Designing a minibinder against a cyclic nucleotide-binding protein

The target is a cyclic nucleotide-binding domain-containing protein from Oxalobacteraceae.

Target sequence: MNPDQALQGFRLVGAGTTFQSRDMCDMIAESQLFSDLDWKDIEALAAYLQCYEVSAGTTIFREGESGSYMGFLVKGEIGIVKTDLDGTPHRIVSVGHGKTIGEMSIIDGEKRSATCIASQNCTLLLLTRNNYQRIIREKPALAVQILARLAKLMSQRLRSVSGQLVEFL

Starting binder sequence: MSDEEKAVKILKKIMKKLEESAYEFAKKLIKKGVNLGNIDDFFDKAEKKNPDLFSDFDIYYKKAVVKSLEELLKKS

Backbone model:
Amino acid sequence: MNPDQALQGFRLVGAGTTFQSRDMCDMIAESQLFSDLDWKDIEALAAYLQCYEVSAGTTIFREGESGSYMGFLVKGEIGIVKTDLDGTPHRIVSVGHGKTIGEMSIIDGEKRSATCIASQNCTLLLLTRNNYQRIIREKPALAVQILARLAKLMSQRLRSVSGQLVEFL
Amino acid sequence: MSDEEKAVKILKKIMKKLEESAYEFAKKLIKKGVNLGNIDDFFDKAEKKNPDLFSDFDIYYKKAVVKSLEELLKKS
Repeated sequence: MNPDQALQGFRLVGAGTTFQSRDMCDMIAESQLFSDLDWKDIEALAAYLQCYEVSAGTTIFREGESGSYMGFLVKGEIGIVKTDLDGTPHRIVSVGHGKTIGEMSIIDGEKRSATCIASQNCTLLLLTRNNYQRIIREKPALAVQILARLAKLMSQRLRSVSGQLVEFL
Repeated sequence: MSDEEKAVKILKKIMKKLEESAYEFAKKLIKKGVNLGNIDDFFDKAEKKNPDLFSDFDIYYKKAVVKSLEELLKKS
């Protein structure tokens, strides 16, 4: 089953609803966001994730698209690309192992803030908005842990970004 | 309050802080002569010094700053 139309060009290698693998749990444990979760919570989370392989050169999502998932980069490298005012694309940053992409869109339902392209072959863990809503209903304590960790990450980044940008004034 | 309600409240508080921080930062940018024509150069310099600063959230914050800058420049 294709999890969403926005995932064309992705190769599903693992899904958690009827299949949980030790490899999925190990990948979750390596993520920046979940590395210190208790193992039983990692196992519970694995049931809601899908693991994909994405070839170098594949566009993961485009700026301005409606977002329906967030991702965790297990292997590879993702380039983030912005279009300047004249329409010319510019690569602004690379995202590596353990980092998240697309978290804002899945949380607030807004459009993607940038284009993400696989600059190497990548392995991604995906959490869809629908499966997050399932976690809220079925395992609300786990949903709270996920949101608290996202909130902590966002708070750290807000302090970092704003503090560093002020230095350039 | 339920766990779900607590989670939503936490997220809303962080989004409000982001918008307020972006607005206040845009006011400082105007005082330094930054406008829509040179804002990308400003961000590029900051990002080169700290390449680990990038995530979807950081890009979202920069968009919020640009939006606030547009609003403030229309007033002047």

Every structure here is computed, and every binding outcome is inferred from those models rather than measured.

What happens to binding if we make F57Q/D58S in the binder's third helix? It is predicted to weaken. F57 lies against the target's M104, M154, R157 and L158, while D58 forms a salt bridge with that same arginine. The variant cannot be placed reliably, plausibly because it gives up both a large hydrophobic ring and a charge pair. The starting design remains the parent sequence, the best so far and the basis for the next step.

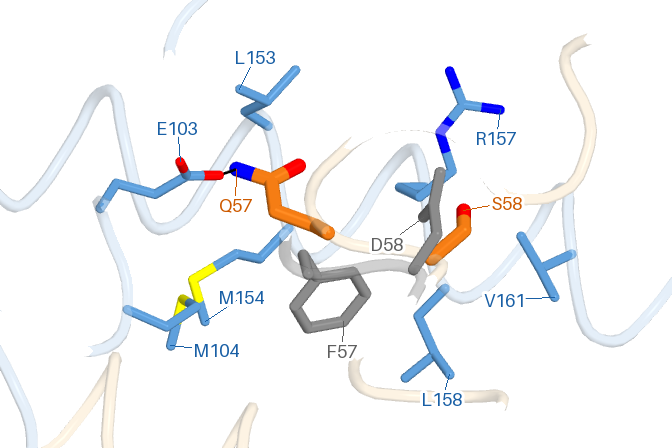
F57Q/D58S near the target's M104, M154, R157 and L158, with old side chains gray, new ones orange and target residues blue. Throughout, dashed lines are the polar contacts of just the one model drawn; the description keeps to bonds found in a majority of the models.

Can you tell me what A46M/F54Q does to affinity? It lowers it, by prediction. A46, in the binder's second helix, meets the target's F168, and F54, in the following loop, touches the target's V93. No dependable binding arrangement emerges afterward. Methionine may crowd the alanine's site, or glutamine may suit a nonpolar neighbor poorly. Neither substitution is kept.

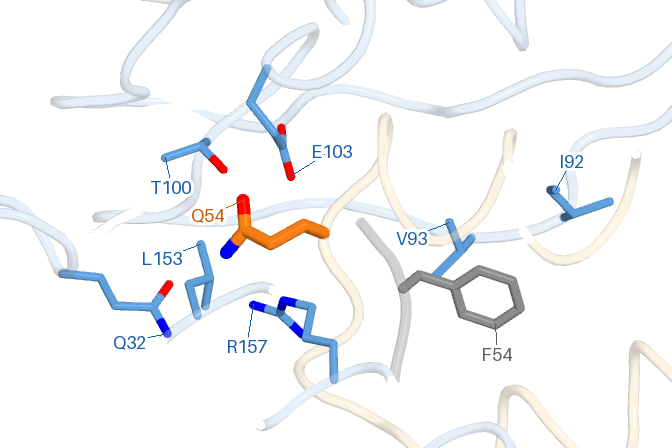
F54Q, overlaid on the earlier design's pose, near the target's I92, V93 and R157.

Will the target be bound less tightly after D3T/D56N? Yes, less tightly in the model. The binder's D3, in the first helix, touches the target's V144. Its D56, in the third, hydrogen bonds to the target's S113 and the backbone of E103 and M104. Asparagine might serve that network less well, but the new placement is too uncertain to tell. The parent sequence stays.

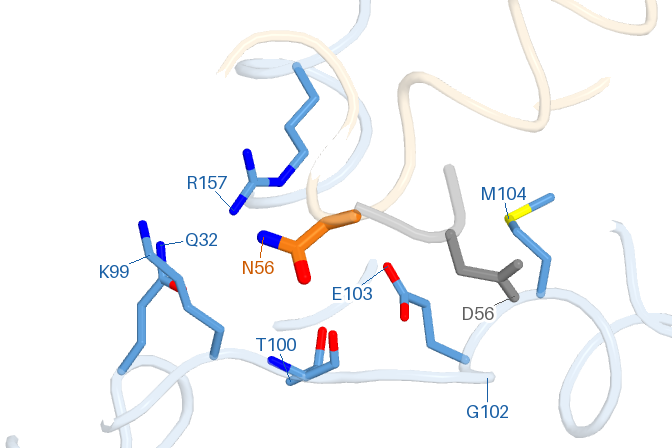
D56N, overlaid on the earlier design's pose, beside the target's G102, E103 and M104.

What happens if we go with D3S/D58E? Predicted binding improves. S3 only grazes the target's V144, while E58 keeps the salt bridge to the target's R157 and the contact with V161. The longer side chain also lies against the arginine, which may help, although the binder's D56 loses its hydrogen bonds to the target backbone at E103 and M104. Both substitutions enter the parent sequence.

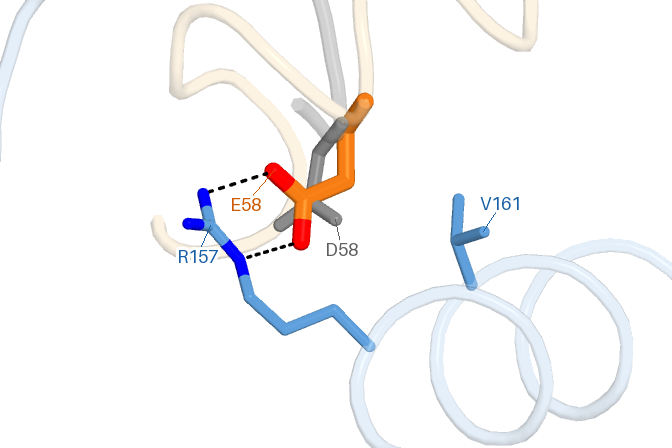
D58E beside the target's R157 and V161.

What does A7S/K32D, in the first helix, do to affinity? It lowers the computed affinity. A7 touches the target's V144 and L147, whereas S7 holds only L147. Binder position 32 meets the target's L169 with either charge. A hydroxyl may be unwelcome on the greasy surface around the alanine, though the charge reversal could also contribute. We drop both.

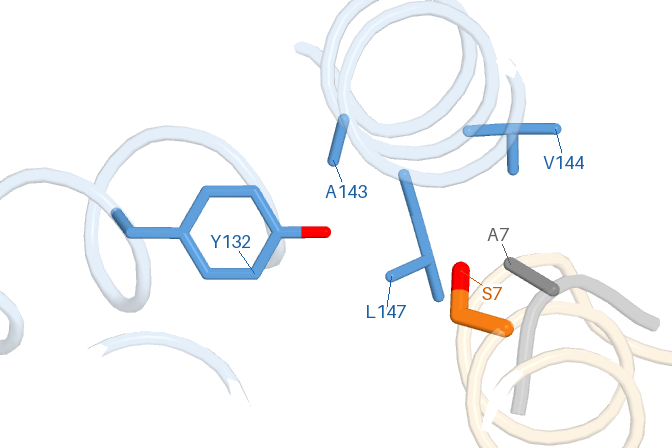
A7S near the target's A143, V144 and L147.

Will binding be looser after K17E/F57M? Yes, it is predicted to be looser. K17, in the first helix, only brushes the target's L158, while F57 nestles among the target's M104, M154, R157 and L158. The variant has no trustworthy placement. Flexible methionine may be a poor stand-in for a flat ring, but this pair cannot separate the effects, and the parent sequence is unchanged.

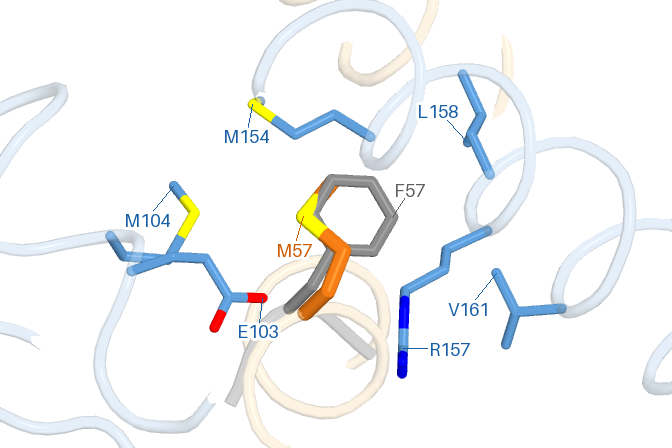
F57M among the target's M104, M154, R157 and L158.

What happens to binding with E4D/L18V? Nothing much, according to the prediction. Both first-helix side chains shorten, so position 4 draws back from the target's I136 and position 18 from its L158. Meanwhile the binder's D56 regains its hydrogen bonds to the target backbone. Either the fading contacts matter little or the changes offset each other. We keep the parent sequence.

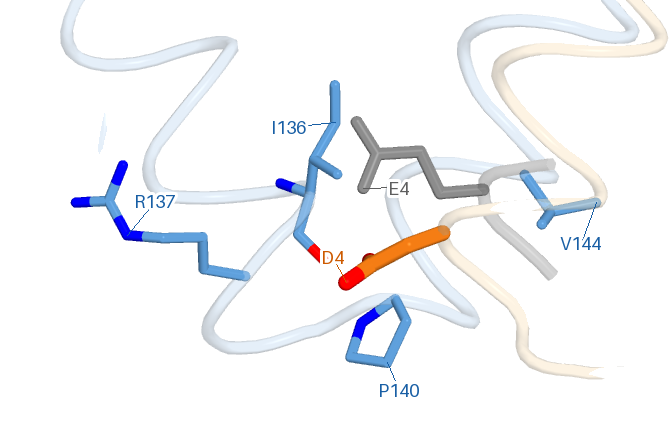
E4D near the target's I136 and P140.

Can you say what F25L/F57M does to affinity? It lowers it sharply in the model. F25, in the first helix, covers the target's L165, V166 and L169, and F57 occupies the site by the target's M104 and M154. With both rings gone, the binder finds no convincing position, and the pair is discarded. Every replacement of F57 has accompanied a loss, which suggests its ring matters, although it never changes alone.

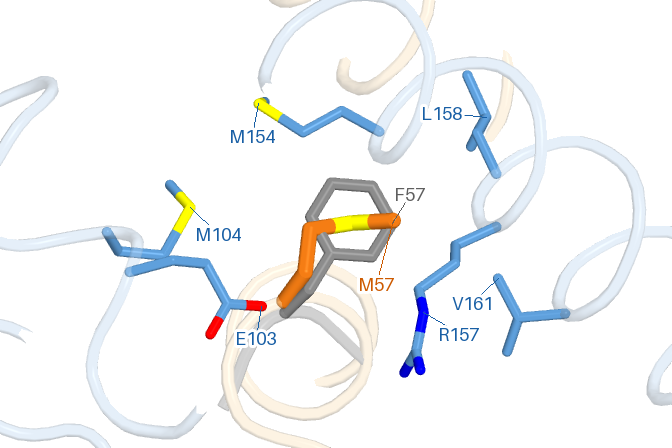
F57M with the target's M104, M154, L158 and V161.

Will the target be held less tightly after K48Y/S55T? Yes, that is the prediction. Position 48, in the binder's second helix, makes no lasting contact as lysine or tyrosine, and loop position 55 hydrogen bonds to the target's R157 as serine or threonine. The contacts do not explain the loss. Neither substitution goes forward.

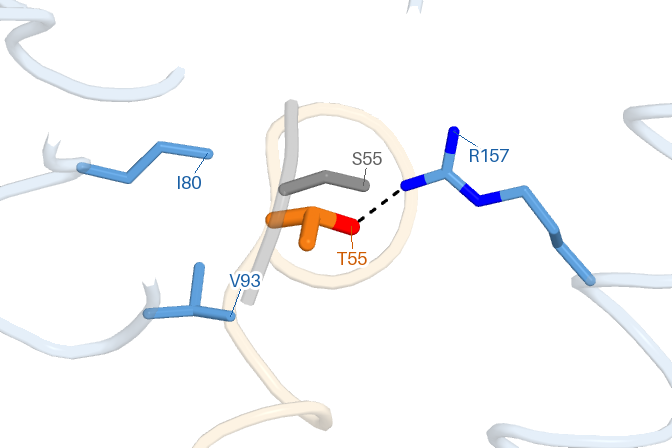
S55T near the target's I80, V93 and R157.

What happens if we try A7L/K17E? Modelled binding improves. L7 keeps alanine's contacts with the target's V144 and L147 and extends to I136 and A143. Where lysine merely skimmed the target's L158, E17 rests against it and hydrogen bonds to S155. The binder's K6 and I10 also gain contacts, while its E4 leaves the target's I136. Fuller hydrophobic packing and the new polar bond may both help, and F57M now looks the likelier cause of the K17E/F57M loss. A7L and K17E join the parent sequence.

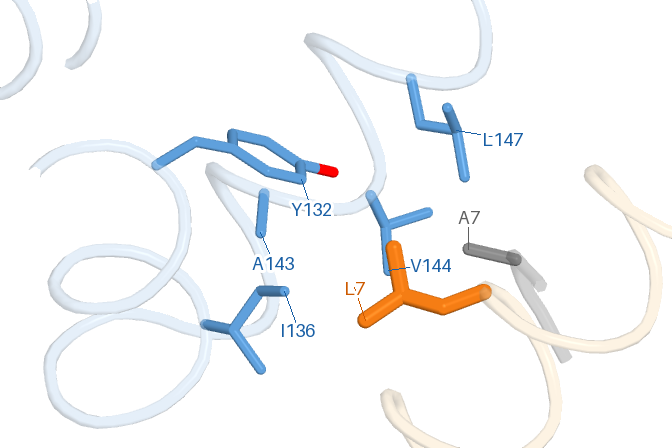
A7L among the target's I136, A143, V144 and L147.

What does F25M/K62M do to affinity? It raises the predicted affinity greatly. M25 retains the target's L165 and V166 and trades L169 for S162. In the third helix, K62 has no stable partner, while M62 lightly touches the target's K82 and L165. Elsewhere, the binder's E17 settles against the target's S155 and its D40 against the target's D84, despite their like charges, and some loop contacts disappear. Methionine's flexibility may let the helices seat better, but neither substitution can claim the gain alone. Both are carried forward.

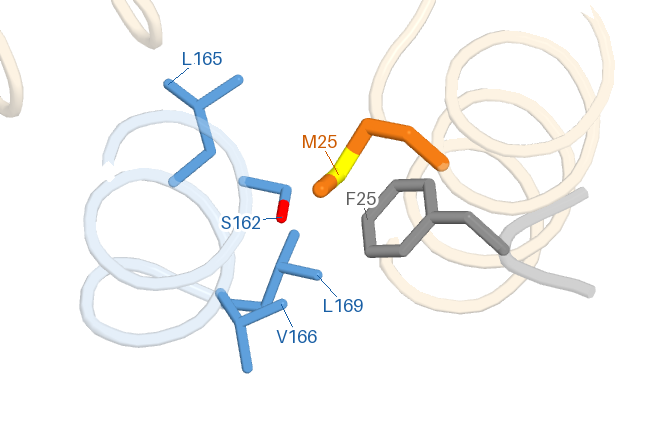
F25M beside the target's S162, L165, V166 and L169.

Will the target be bound less tightly after L29H/E47R? Yes, far less tightly, by prediction. L29, in the first helix, leans on the target's L169. E47, in the second, forms a salt bridge with the target's K82, hydrogen bonds to H90 and touches I92. The variant's position is unresolved, but arginine would face a positive lysine, and histidine would bring polarity to a hydrophobic contact. The parent sequence stands.

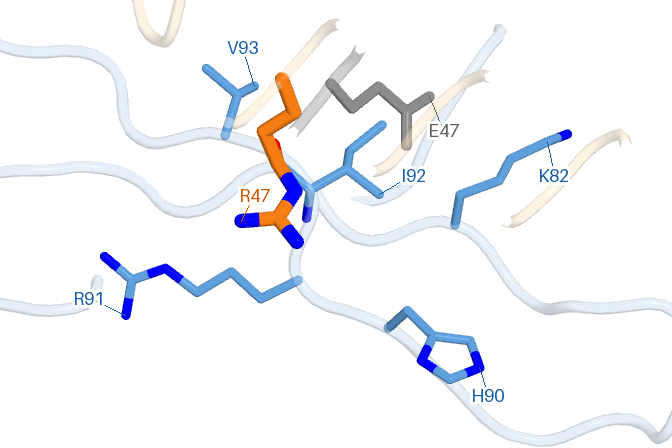
E47R near the target's K82, H90 and I92.

What happens to binding if we choose E17P/F42I? It becomes much weaker in the model. E17 hydrogen bonds to the target's S155 and pairs with R159; proline does neither and tends to disrupt helices. F42, in the second helix, spans the target's L165, F168 and L169, whereas I42 scarcely reaches F168. Both losses fall along the same target helix and probably compound each other. We keep neither substitution.

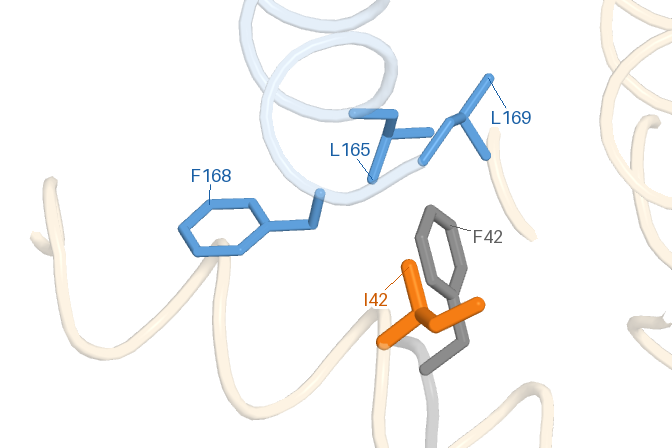
F42I beside the target's L165, F168 and L169.

Can you tell me what D52N/Y60F does to affinity? It leaves the computed affinity about the same. In the loop, N52 preserves the contact with the target's V95 and the hydrogen bond to K99, which uses the binder's backbone and so needs no particular side chain. In the third helix, F60 stays on the target's M104 but loses the S113 contact and the hydrogen bond to D108. The tyrosine hydroxyl seems dispensable. The parent sequence is retained.

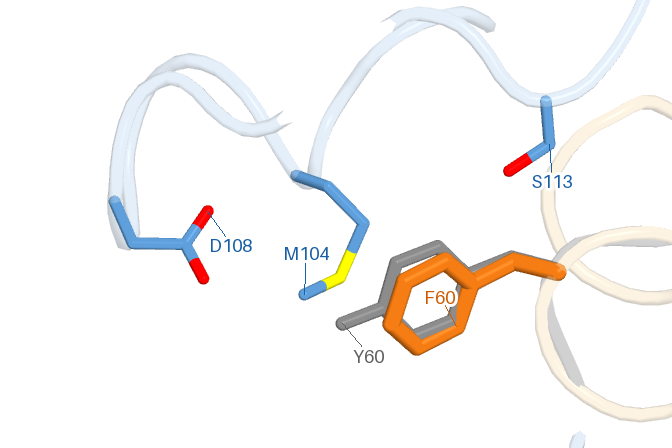
Y60F near the target's M104, D108 and S113.

Will binding loosen after L7M/D52E? No, it is expected to be about equally tight. M7 covers the target's I136, V144 and L147 as leucine does, along with A143. E52 gives up the target's V95 and the backbone hydrogen bond, making only faint contact with V93, S94 and K99. Binder position 7 apparently accepts another sizeable hydrophobic residue, and position 52 looks tolerant. Neither substitution is adopted.

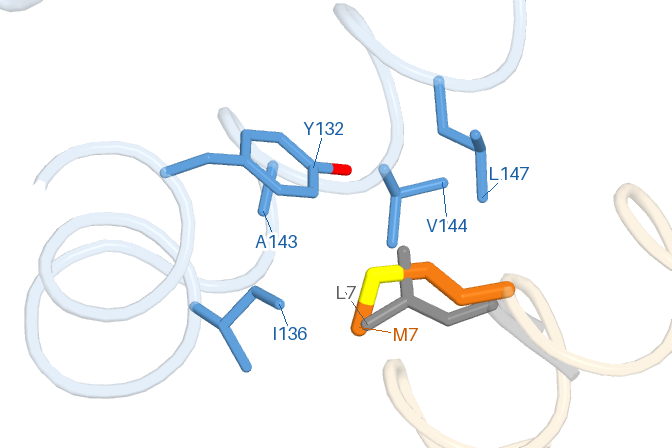
L7M among the target's I136, A143, V144 and L147.

What happens if we put P51G/F54T into the loop? Predicted binding gets much weaker. P51 has only glancing contact with the target's I92 and V93, and glycine has no steady contact. F54 presses against the target's I92, V161 and Q164, while T54 just brushes I80, V93 and V95. The ring appears to bridge a target strand and helix, consistent with the earlier loss involving F54Q, and glycine may also slacken the loop. Both are set aside.

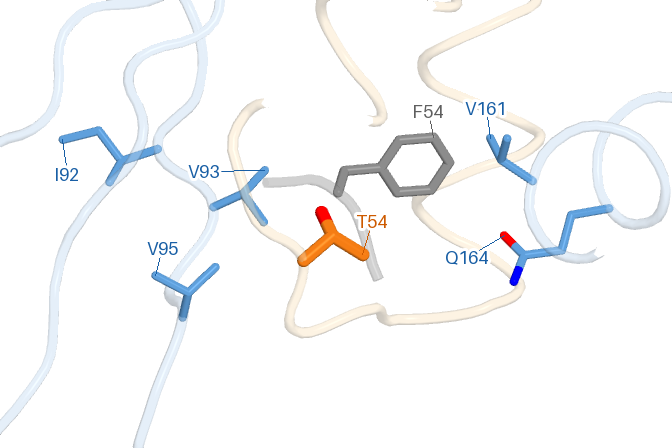
F54T near the target's I92, V93, V161 and Q164.

What does I10K/E58R do to affinity? It lowers it steeply in the prediction. I10, in the first helix, sits on the target's L147 and A148, and E58 pairs with the target's R157 and touches V161. Neither replacement holds a stable contact, and the binder's S3, K6 and L7 lose contacts too. The likely reasons are a charge on a hydrophobic patch and repulsion between arginines. The parent sequence stays.

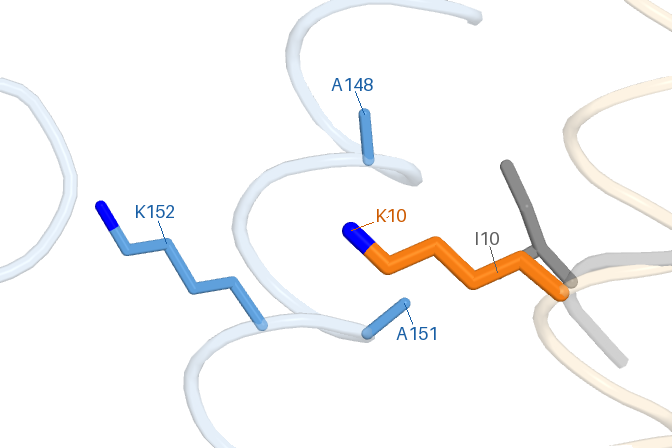
I10K, with the old binder overlaid on the new pose, near the target's A148, A151 and K152.

The best design overall carries D3S/A7L/K17E/F25M/D58E/K62M. It has a confidently modelled interface and is predicted to bind far better than the start.

Final binder sequence: MSSEEKLVKILKKIMKELEESAYEMAKKLIKKGVNLGNIDDFFDKAEKKNPDLFSDFEIYYMKAVVKSLEELLKKS

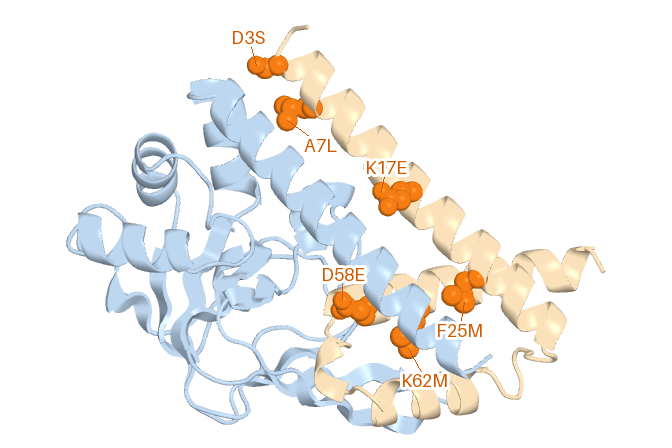
The whole final complex, with the target pale blue, the binder pale orange and side chains that differ from the start as orange spheres.

So what does this target want from a binder? The predictions favor broad hydrophobic coverage of its helical surface: leucine or methionine at binder position 7 and isoleucine at 10 around the target's L147, then the binder's M25, L29 and F42 along the target's stretch from S162 to L169, with M25 favored in company with M62. They also favor phenylalanine at binder position 54, between the target's I92 and V161, and at 57, by the target's M104 and M154. Either tyrosine or phenylalanine serves at binder position 60.

Around that core, the models favor glutamates at binder positions 17, 47 and 58, facing the target's R159, K82 and R157 respectively. Because substitutions come in pairs, each individual preference is an inference. Taken together, the predictions argue against making positions 47 or 58 positive, putting polar residues on the hydrophobic contacts, removing the rings at 42, 54 or 57, and introducing proline at 17 or glycine at 51.